Designing a minibinder for a DUF2769 protein

The target is a DUF2769 domain-containing protein from Chloroflexota, or possibly one domain of it. Its binding site spans helices and loops, mixing nonpolar side chains with charged and polar groups.

Target sequence: MPRIEYTKDNLGDCRCPNCPVRETSACIANRVAQIGQTQATVMSVPGAPARMPAPQAVQMLFCSHAVGKSECTDLNTSLACNCPGCPVWTRNDLGSTYFCTRGAAA

Starting binder sequence: SLRERLERELRKALIEAYKLVEKGEKLTPKQSRRAIIYHLLFGEGASEEDKRRFLKIYKKFPFQIASYGIVAAFEASEIKEEIRKEEKKLQ

Predicted complex (target, then binder):
Amino acid sequence: MPRIEYTKDNLGDCRCPNCPVRETSACIANRVAQIGQTQATVMSVPGAPARMPAPQAVQMLFCSHAVGKSECTDLNTSLACNCPGCPVWTRNDLGSTYFCTRGAAA
Amino acid sequence: SLRERLERELRKALIEAYKLVEKGEKLTPKQSRRAIIYHLLFGEGASEEDKRRFLKIYKKFPFQIASYGIVAAFEASEIKEEIRKEEKKLQ
């Protein structure tokens, strides 16, 4: 299975933020809010170098081995996974879905 | 200047995203990120109308905006450094 690299371009194209499976998860919402606060703090520091967020905190691009499966237990896997509509999934010819609960090795 | 050009370009992106929201249409990842980048870099000094536009986008898609905000903050930080370098060169 192709390895999906943890890059700005892959994060930017990722459709996990629009995926029904994670959409109603309070756990994911909390974690997204936490890293958003951290990023805002970094932006307030003059001259601070740009940095990618920590991959395990980002709550998206779960098809990347660097990100890994979600630790959240309230993902709704009874809903259809959005991976087939994702440019990252398509351009890498991935064949699996539900990476958020299964991890990139799936 | 780079700051002025980027502010104009990103303000256009904010307005276009706002129009999609008013039509009840969804935003692409790029449309979401660019609206957020405008807010992060120029939102404090923006007109009250532009501040309300971003608030409407956020209220319609709060989880999407928060999620892409992670990437957008990194992108905004890169742009902020580019602007600083240009302005320092002109001193």

The 91-residue binder meets the site mainly through its fourth helix, with additional contacts from its second. All structures and binding effects here, however plausible, are computed rather than measured. Each trial mutates the binder and is compared with the parent sequence, meaning the best design so far.

Q: True or false: Phe74Leu, in the fourth helix, would cost the binder some binding.

A: False; it is predicted to gain binding. Leucine rests against the same target residues as phenylalanine: Lys8, Ala50, Arg51 and Met52. Nearby, binder Val71 reaches target Gly12 and binder Ser77 hydrogen-bonds to the backbone of target Ala50, while binder Ile70 leaves target Val58. The smaller side chain may let the helix settle better. Leu74 is carried forward.

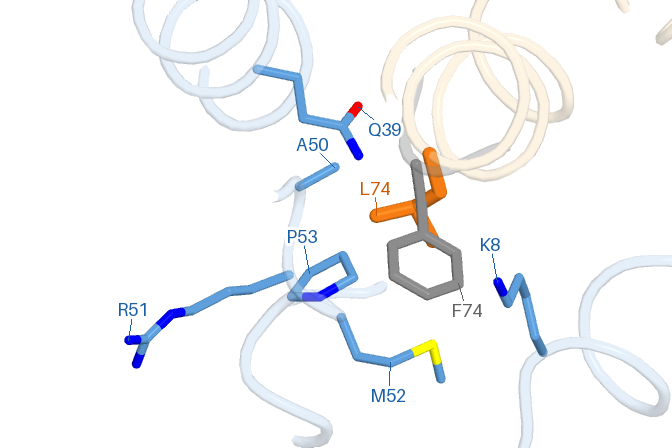
Phe74Leu beside target Lys8, Ala50, Arg51 and Met52, with the old side chain gray, the new one orange and target residues blue. Each close-up shows one of several predicted models, with close polar atoms joined by dashes; some don't hold up in repeat predictions, and the text doesn't count them.

Q: Do Ser32Ala and Phe63Leu together reduce affinity?

A: No, predicted affinity rises sharply. Position 32, in the second helix, makes no lasting contact either way. In the fourth helix, the parent's Phe63 touches target Glu23 and Ala29, whereas leucine also reaches Arg22, Ile28 and Val32. Leucine may fit this patch better, but neither mutation is tested alone. Both enter the parent sequence.

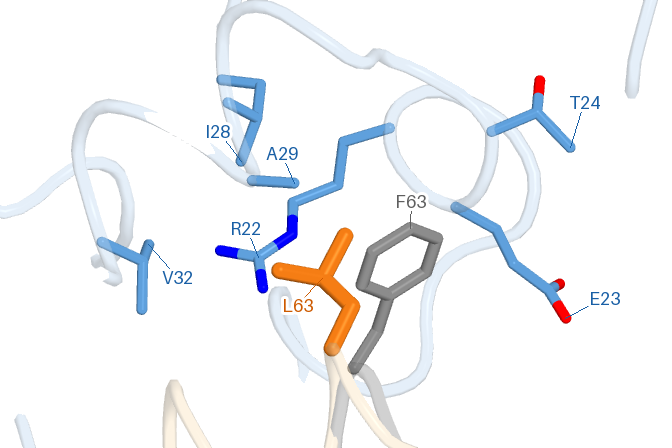
Phe63Leu among target Arg22, Glu23, Ile28, Ala29 and Val32.

Q: Could you tell me whether the variant with Pro29Ala and Arg33Lys, both in the second helix, binds more tightly or more loosely?

A: Neither; it is expected to bind about as well. Alanine keeps proline's contact with target Arg15. Lysine keeps arginine's hydrogen bond to the backbone of target Gly12, though its charge sits near the similarly positive Arg15. Binder Tyr68 trades a hydrogen bond to the backbone of target Cys14 for contact with Asn18. Neither mutation is kept.

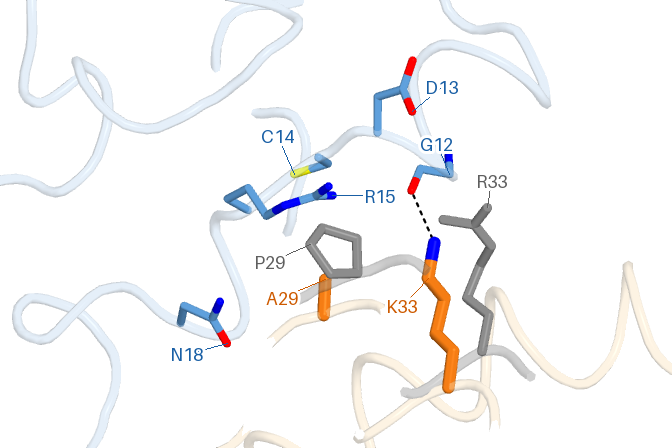
Pro29Ala and Arg33Lys near target Gly12, Asp13 and Arg15.

Q: What is the predicted binding consequence of Arg33Lys alone?

A: None. Lysine gives up arginine's packing against target Gly12 but preserves the backbone hydrogen bond, suggesting that either long donor can serve. Arg33 stays.

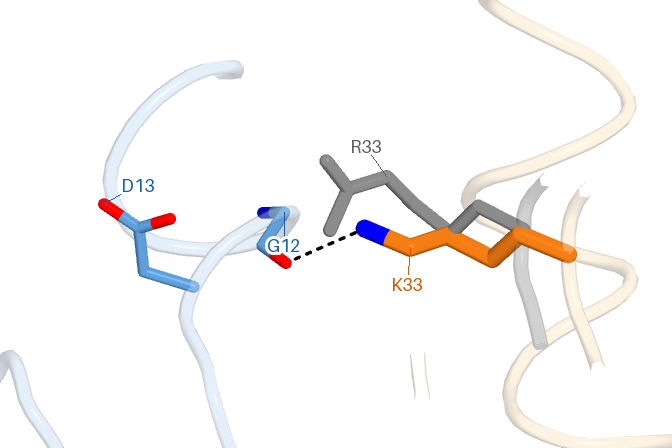
Arg33Lys beside target Gly12 and Asp13.

Q: True or false: Ala76Met with Glu78Asp, both in the fourth helix, would cost some binding.

A: False; modelled binding is retained. Methionine lies against target Met43, which alanine only grazes, and aspartate preserves the salt bridge to target Lys8. Binder Ala73 loses contact with target Gln39, perhaps offsetting the added packing. The parent sequence is unchanged.

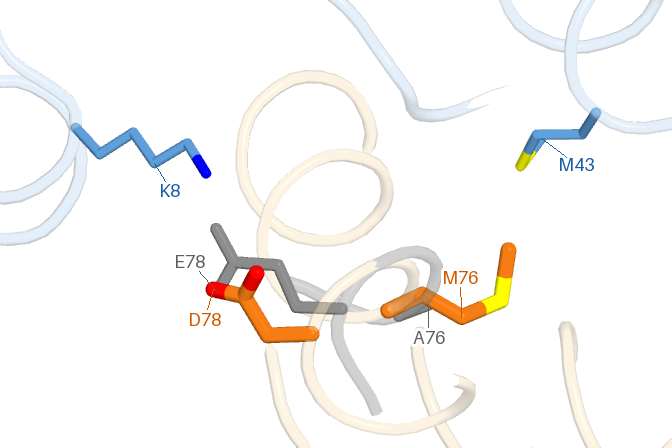
Ala76Met and Glu78Asp with target Met43 and Lys8.

Q: Does Pro29Lys reduce the binder's affinity?

A: No, computed affinity seems steady. Proline's contact with target Arg15 gives way to a salt bridge with target Asp13 and a hydrogen bond to the Gly12 backbone. Meanwhile, binder Tyr68 loses its bond to target Cys14. New polar contacts may barely repay the cost of displacing water. Pro29 stays.

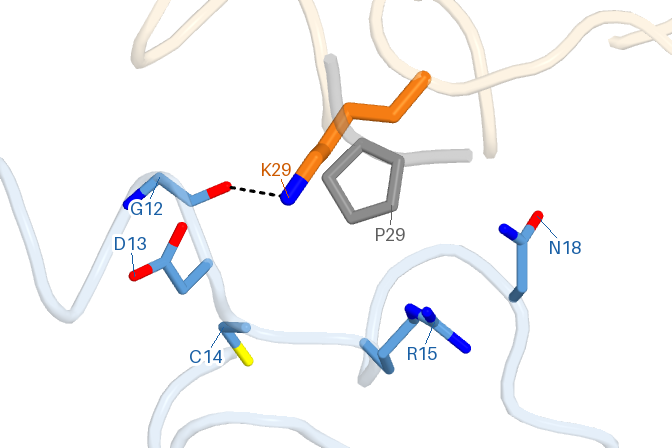
Pro29Lys near target Gly12, Asp13 and Arg15.

Q: Would you kindly say whether Tyr68Leu, in the fourth helix, makes binding tighter or looser?

A: Tighter, by prediction. Leucine keeps tyrosine's contact with target Pro17 but cannot hydrogen-bond to the Cys14 backbone. Target Asp13 now touches binder Pro29 and forms a salt bridge with binder Arg33, while binder Ser77 loses its bond to target Ala50. Removing the bulky ring may allow a better overall fit. Leu68 joins the parent sequence.

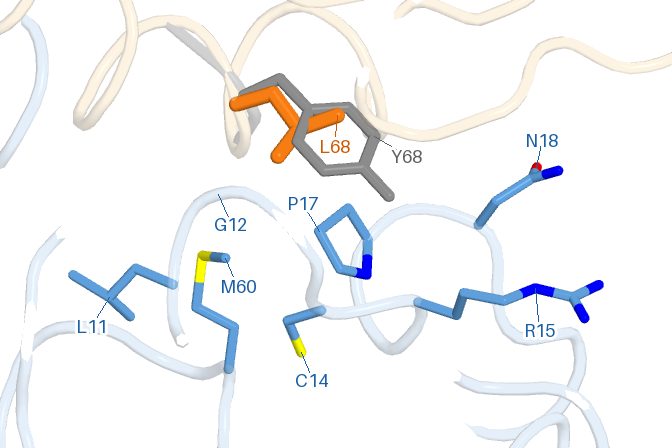
Tyr68Leu beside target Cys14, Pro17, Asn18 and Met60.

Q: What verdict describes the predicted binding effect of Val71Asp, in the fourth helix?

A: Decline, and a large one. Valine sits against target Leu11 and Gly12, whereas the aspartate variant cannot be placed reliably on the target. Its contacts are therefore unknown, but burying a charge against this nonpolar spot is a likely problem. Val71 stays.

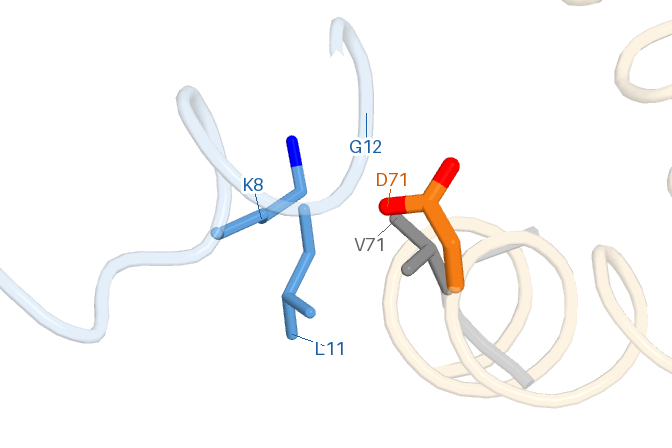
Val71Asp with target Lys8, Leu11 and Gly12.

Q: True or false: Leu74Glu would cost the binder some binding.

A: True, predicted binding falls steeply. Glutamate still touches target Lys8 and Ala50 but loses Arg51 and Met52. Despite the positive charges nearby, it forms no salt bridge, suggesting that this spot rewards nonpolar packing over charge pairing. The mutation is dropped.

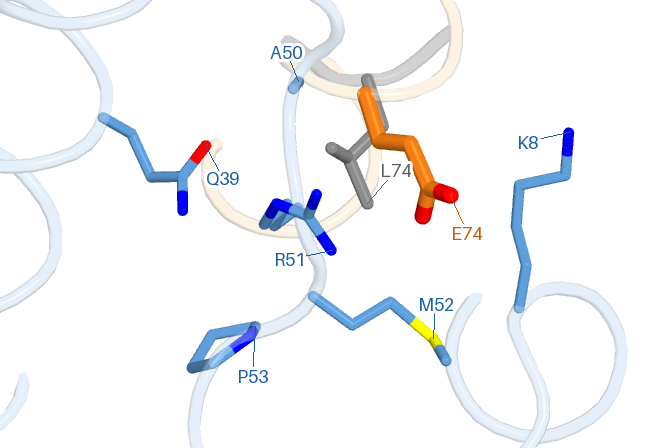
Leu74Glu among target Lys8, Ala50, Arg51 and Met52.

Q: Does Ser77Ala, in the fourth helix, reduce affinity?

A: No, predicted affinity holds steady. Serine only brushes target Ala50, and alanine only brushes target Met43, so the hydroxyl seems to contribute little in this parent sequence. Ser77 stays.

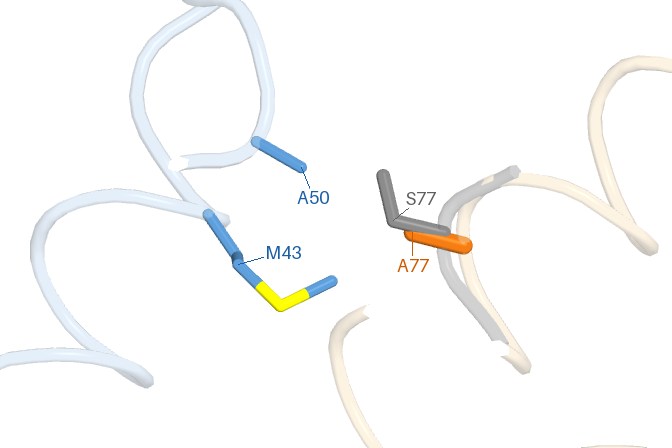
Ser77Ala near target Met43 and Ala50.

Q: Could you say whether the Lys26Ser variant binds more tightly or more loosely?

A: Neither; modelled binding is about the same. This binder loop position lies at the rim of the interface, where both side chains skim target Asn18, so there is probably little to gain or lose. The mutation is not kept.

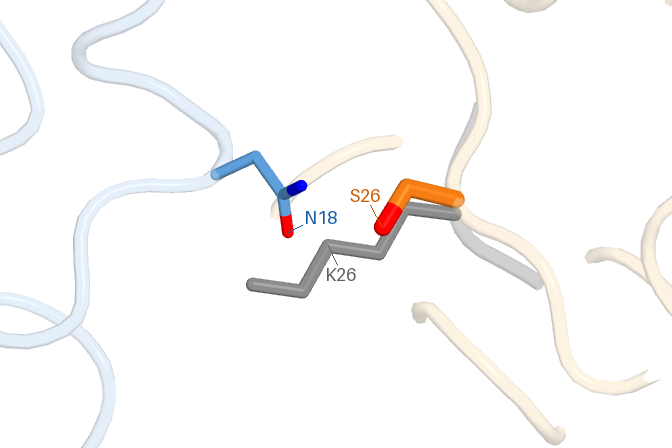
Lys26Ser beside target Asn18.

Q: What is the computed binding consequence of Gln64Arg, in the fourth helix?

A: None. Arginine lies against target Pro17 and Asn18, as glutamine does. Binder Ser77 and Lys80 gain hydrogen bonds to the target backbone at Ala50 and Met43, while binder Pro29 and Arg33 lose their contacts with target Asp13. These shifts may cancel out. Gln64 stays.

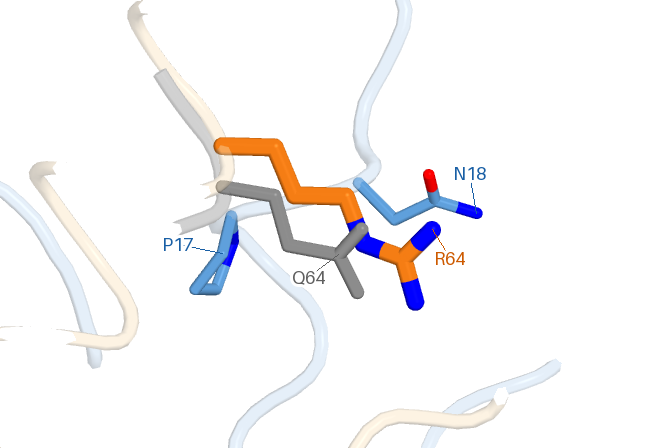
Gln64Arg with target Pro17 and Asn18.

Q: True or false: Leu74Phe, restoring the starting residue, would cost some binding.

A: True, some binding is predicted to be lost. Both residues touch target Lys8, Ala50, Arg51 and Met52, so the contacts do not explain the difference. The result does agree with the first trial: the preference for leucine survives the intervening mutations. Leu74 stays.

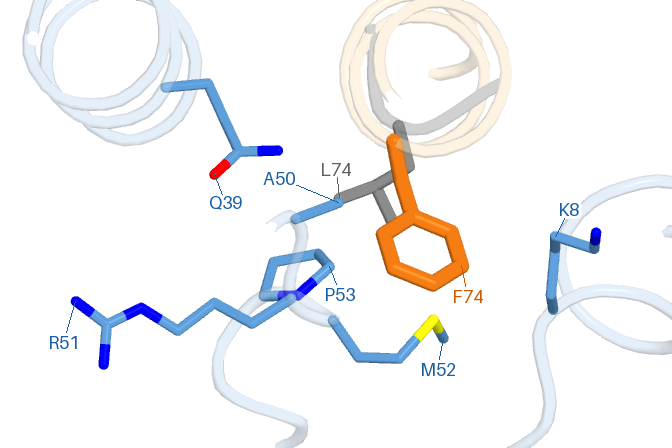
Leu74Phe among target Lys8, Ala50, Arg51 and Met52.

Q: Do Arg33Ile and Leu74Lys together reduce affinity?

A: Yes, predicted affinity drops greatly, and no dependable bound arrangement emerges. Isoleucine cannot reproduce arginine's hydrogen bond to target Gly12 or its salt bridge to Asp13. Lysine would replace leucine's nonpolar packing with a positive charge near target Lys8 and Arg51. Either could be responsible, and neither is kept.

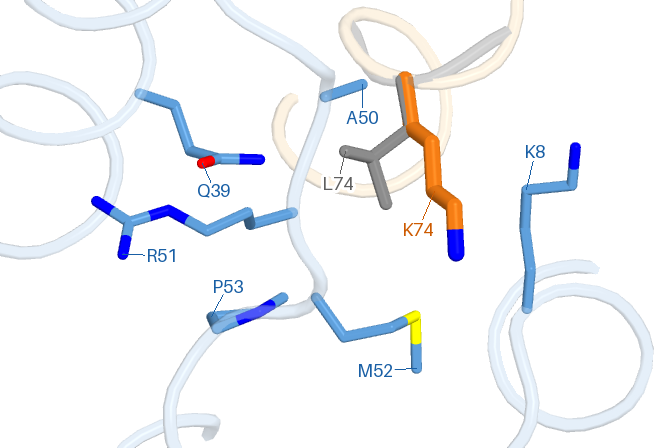
Leu74Lys, laid onto the parent's pose, near target Lys8, Ala50, Arg51 and Met52.

Q: Would you tell me whether Leu63Ala with Ser77Ala binds more tightly or more loosely?

A: More loosely, according to the prediction. Leu63 nestles among target Arg22, Glu23, Ile28, Ala29 and Val32, whereas alanine merely grazes Pro17 and Arg22. Binder position 77 makes only faint contact either way. Since Ser77Ala alone changes little, lost packing at position 63 is the likely cause. Both mutations are dropped.

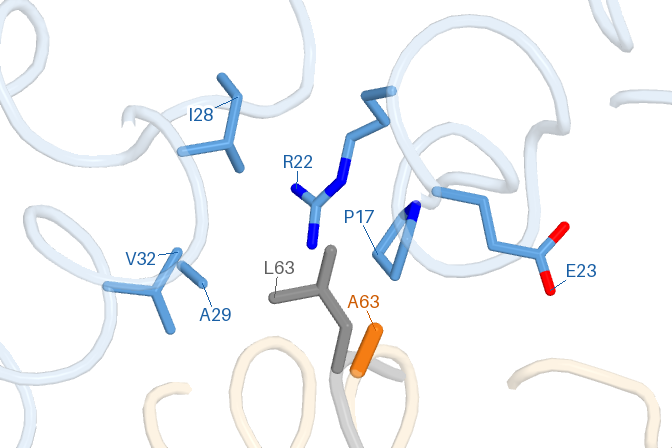
Leu63Ala with target Pro17, Arg22, Glu23, Ile28, Ala29 and Val32.

Q: What verdict sums up the predicted binding effect of Arg33Ser?

A: Decline, by a wide margin. Short serine makes no lasting target contact, giving up both the hydrogen bond to target Gly12 and the salt bridge to Asp13. Binder Pro29 also leaves Asp13. The hydrogen bond may matter most, because the tolerated Arg33Lys keeps it, while Gln64Arg loses the salt bridge at no net cost. Arg33 stays.

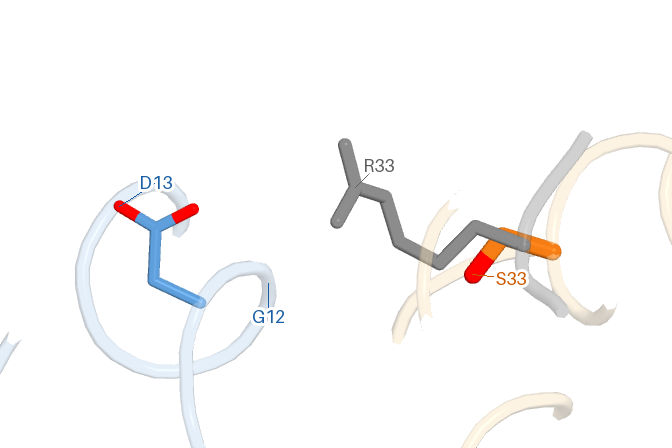
Arg33Ser beside target Gly12 and Asp13.

Q: True or false: Gln64Ile would cost the binder some binding.

A: True, modelled binding weakens. Isoleucine scarcely reaches target Pro17 and Asn18, against which both glutamine and arginine rest, so a longer, flexible side chain seems to suit this spot. Binder Arg33 also loses its salt bridge and approaches the like charge of target Arg15. Renewed contact between binder Ser77 and target Ala50 apparently cannot compensate. Gln64 stays.

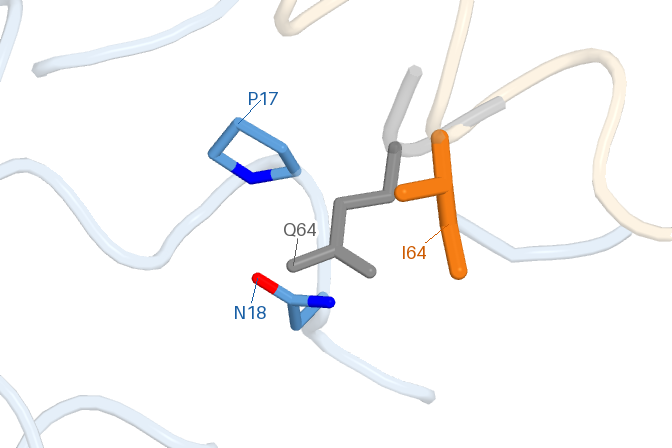
Gln64Ile near target Pro17 and Asn18.

Q: Does Ser67Ile, in the fourth helix, reduce affinity?

A: Yes, computed affinity falls sharply. Serine fits against target Pro17 and hydrogen-bonds to target Arg22, while the isoleucine variant has no trustworthy placement. Losing the hydroxyl, crowding a tight space, or both could explain this. Ser67 stays.

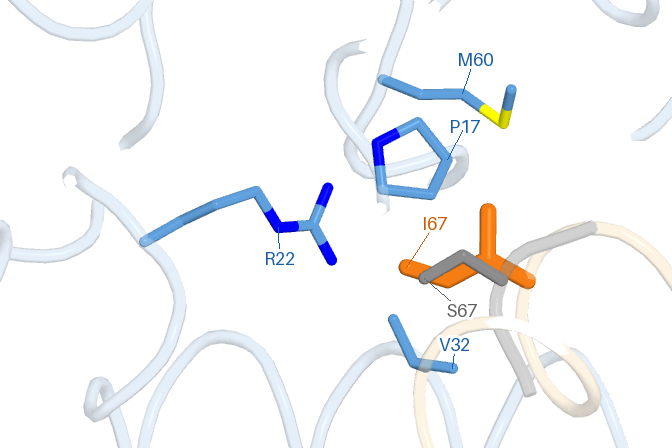
Ser67Ile among target Pro17, Arg22, Val32 and Met60.

Q: Would you kindly tell me whether Ile70Leu with Ser77Met, both in the fourth helix, binds more tightly or more loosely?

A: It is predicted to bind more tightly. Leucine keeps isoleucine's contacts with target Ile35 and Gln39, including a backbone hydrogen bond to the latter, but loses Pro53. Methionine lies against target Met43 and Ala50, where serine makes only glancing contact with Ala50. The added nonpolar packing plausibly helps, although neither mutation is isolated. Both are carried forward.

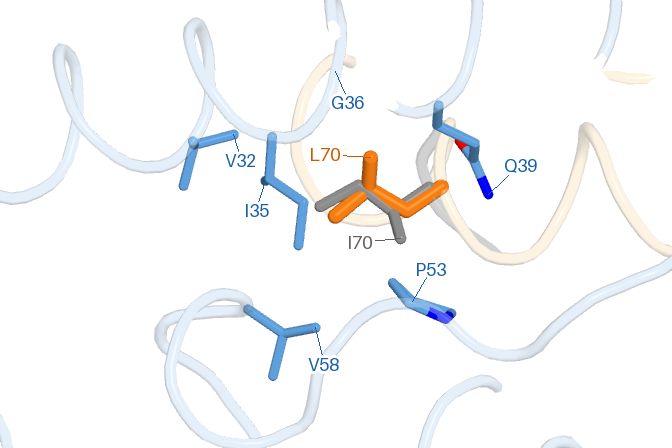
Ile70Leu beside target Ile35, Gln39 and Pro53.

The best design overall combines Ser32Ala, Phe63Leu, Tyr68Leu, Ile70Leu, Phe74Leu and Ser77Met. It is predicted to bind far better than the starting binder, with a confidently modelled interface.

Final binder sequence: SLRERLERELRKALIEAYKLVEKGEKLTPKQARRAIIYHLLFGEGASEEDKRRFLKIYKKFPLQIASLGLVAALEAMEIKEEIRKEEKKLQ

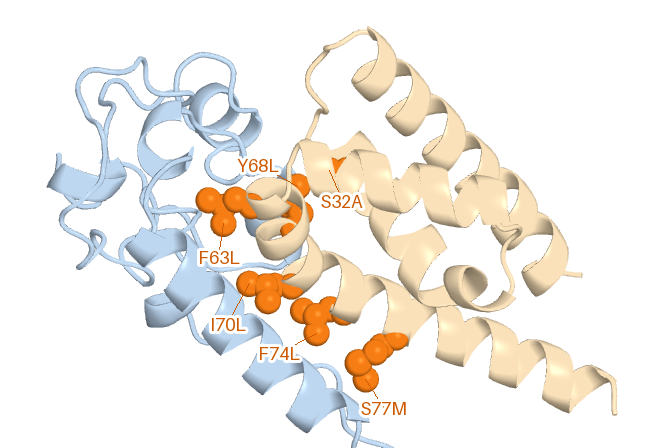
The whole final complex, with the target pale blue, the binder pale orange and side chains that differ from the start as orange spheres.

The predictions favor a fourth helix that presents nonaromatic, nonpolar side chains to this target. Binder Leu63 covers target Ile28, Ala29 and Val32, Leu68 meets target Pro17, Val71 meets target Leu11, and Leu74 lies along the target loop from Ala50 to Met52. Binder Leu70 and Met77, favored as a pair, cover target Ile35, Gln39 and Met43.

Around that strip, the predictions favor a small polar serine at binder position 67 for target Arg22, a long hydrogen-bond donor at 33 for the target Gly12 backbone, and glutamine or arginine at 64. Either acidic residue at binder position 78 pairs with target Lys8, and positions 26, 29 and 76 tolerate the substitutions tried. The changes to avoid, by these predictions, are aspartate at 71, a charge or phenylalanine at 74, isoleucine at 64 or 67, and very short side chains at 33 or 63.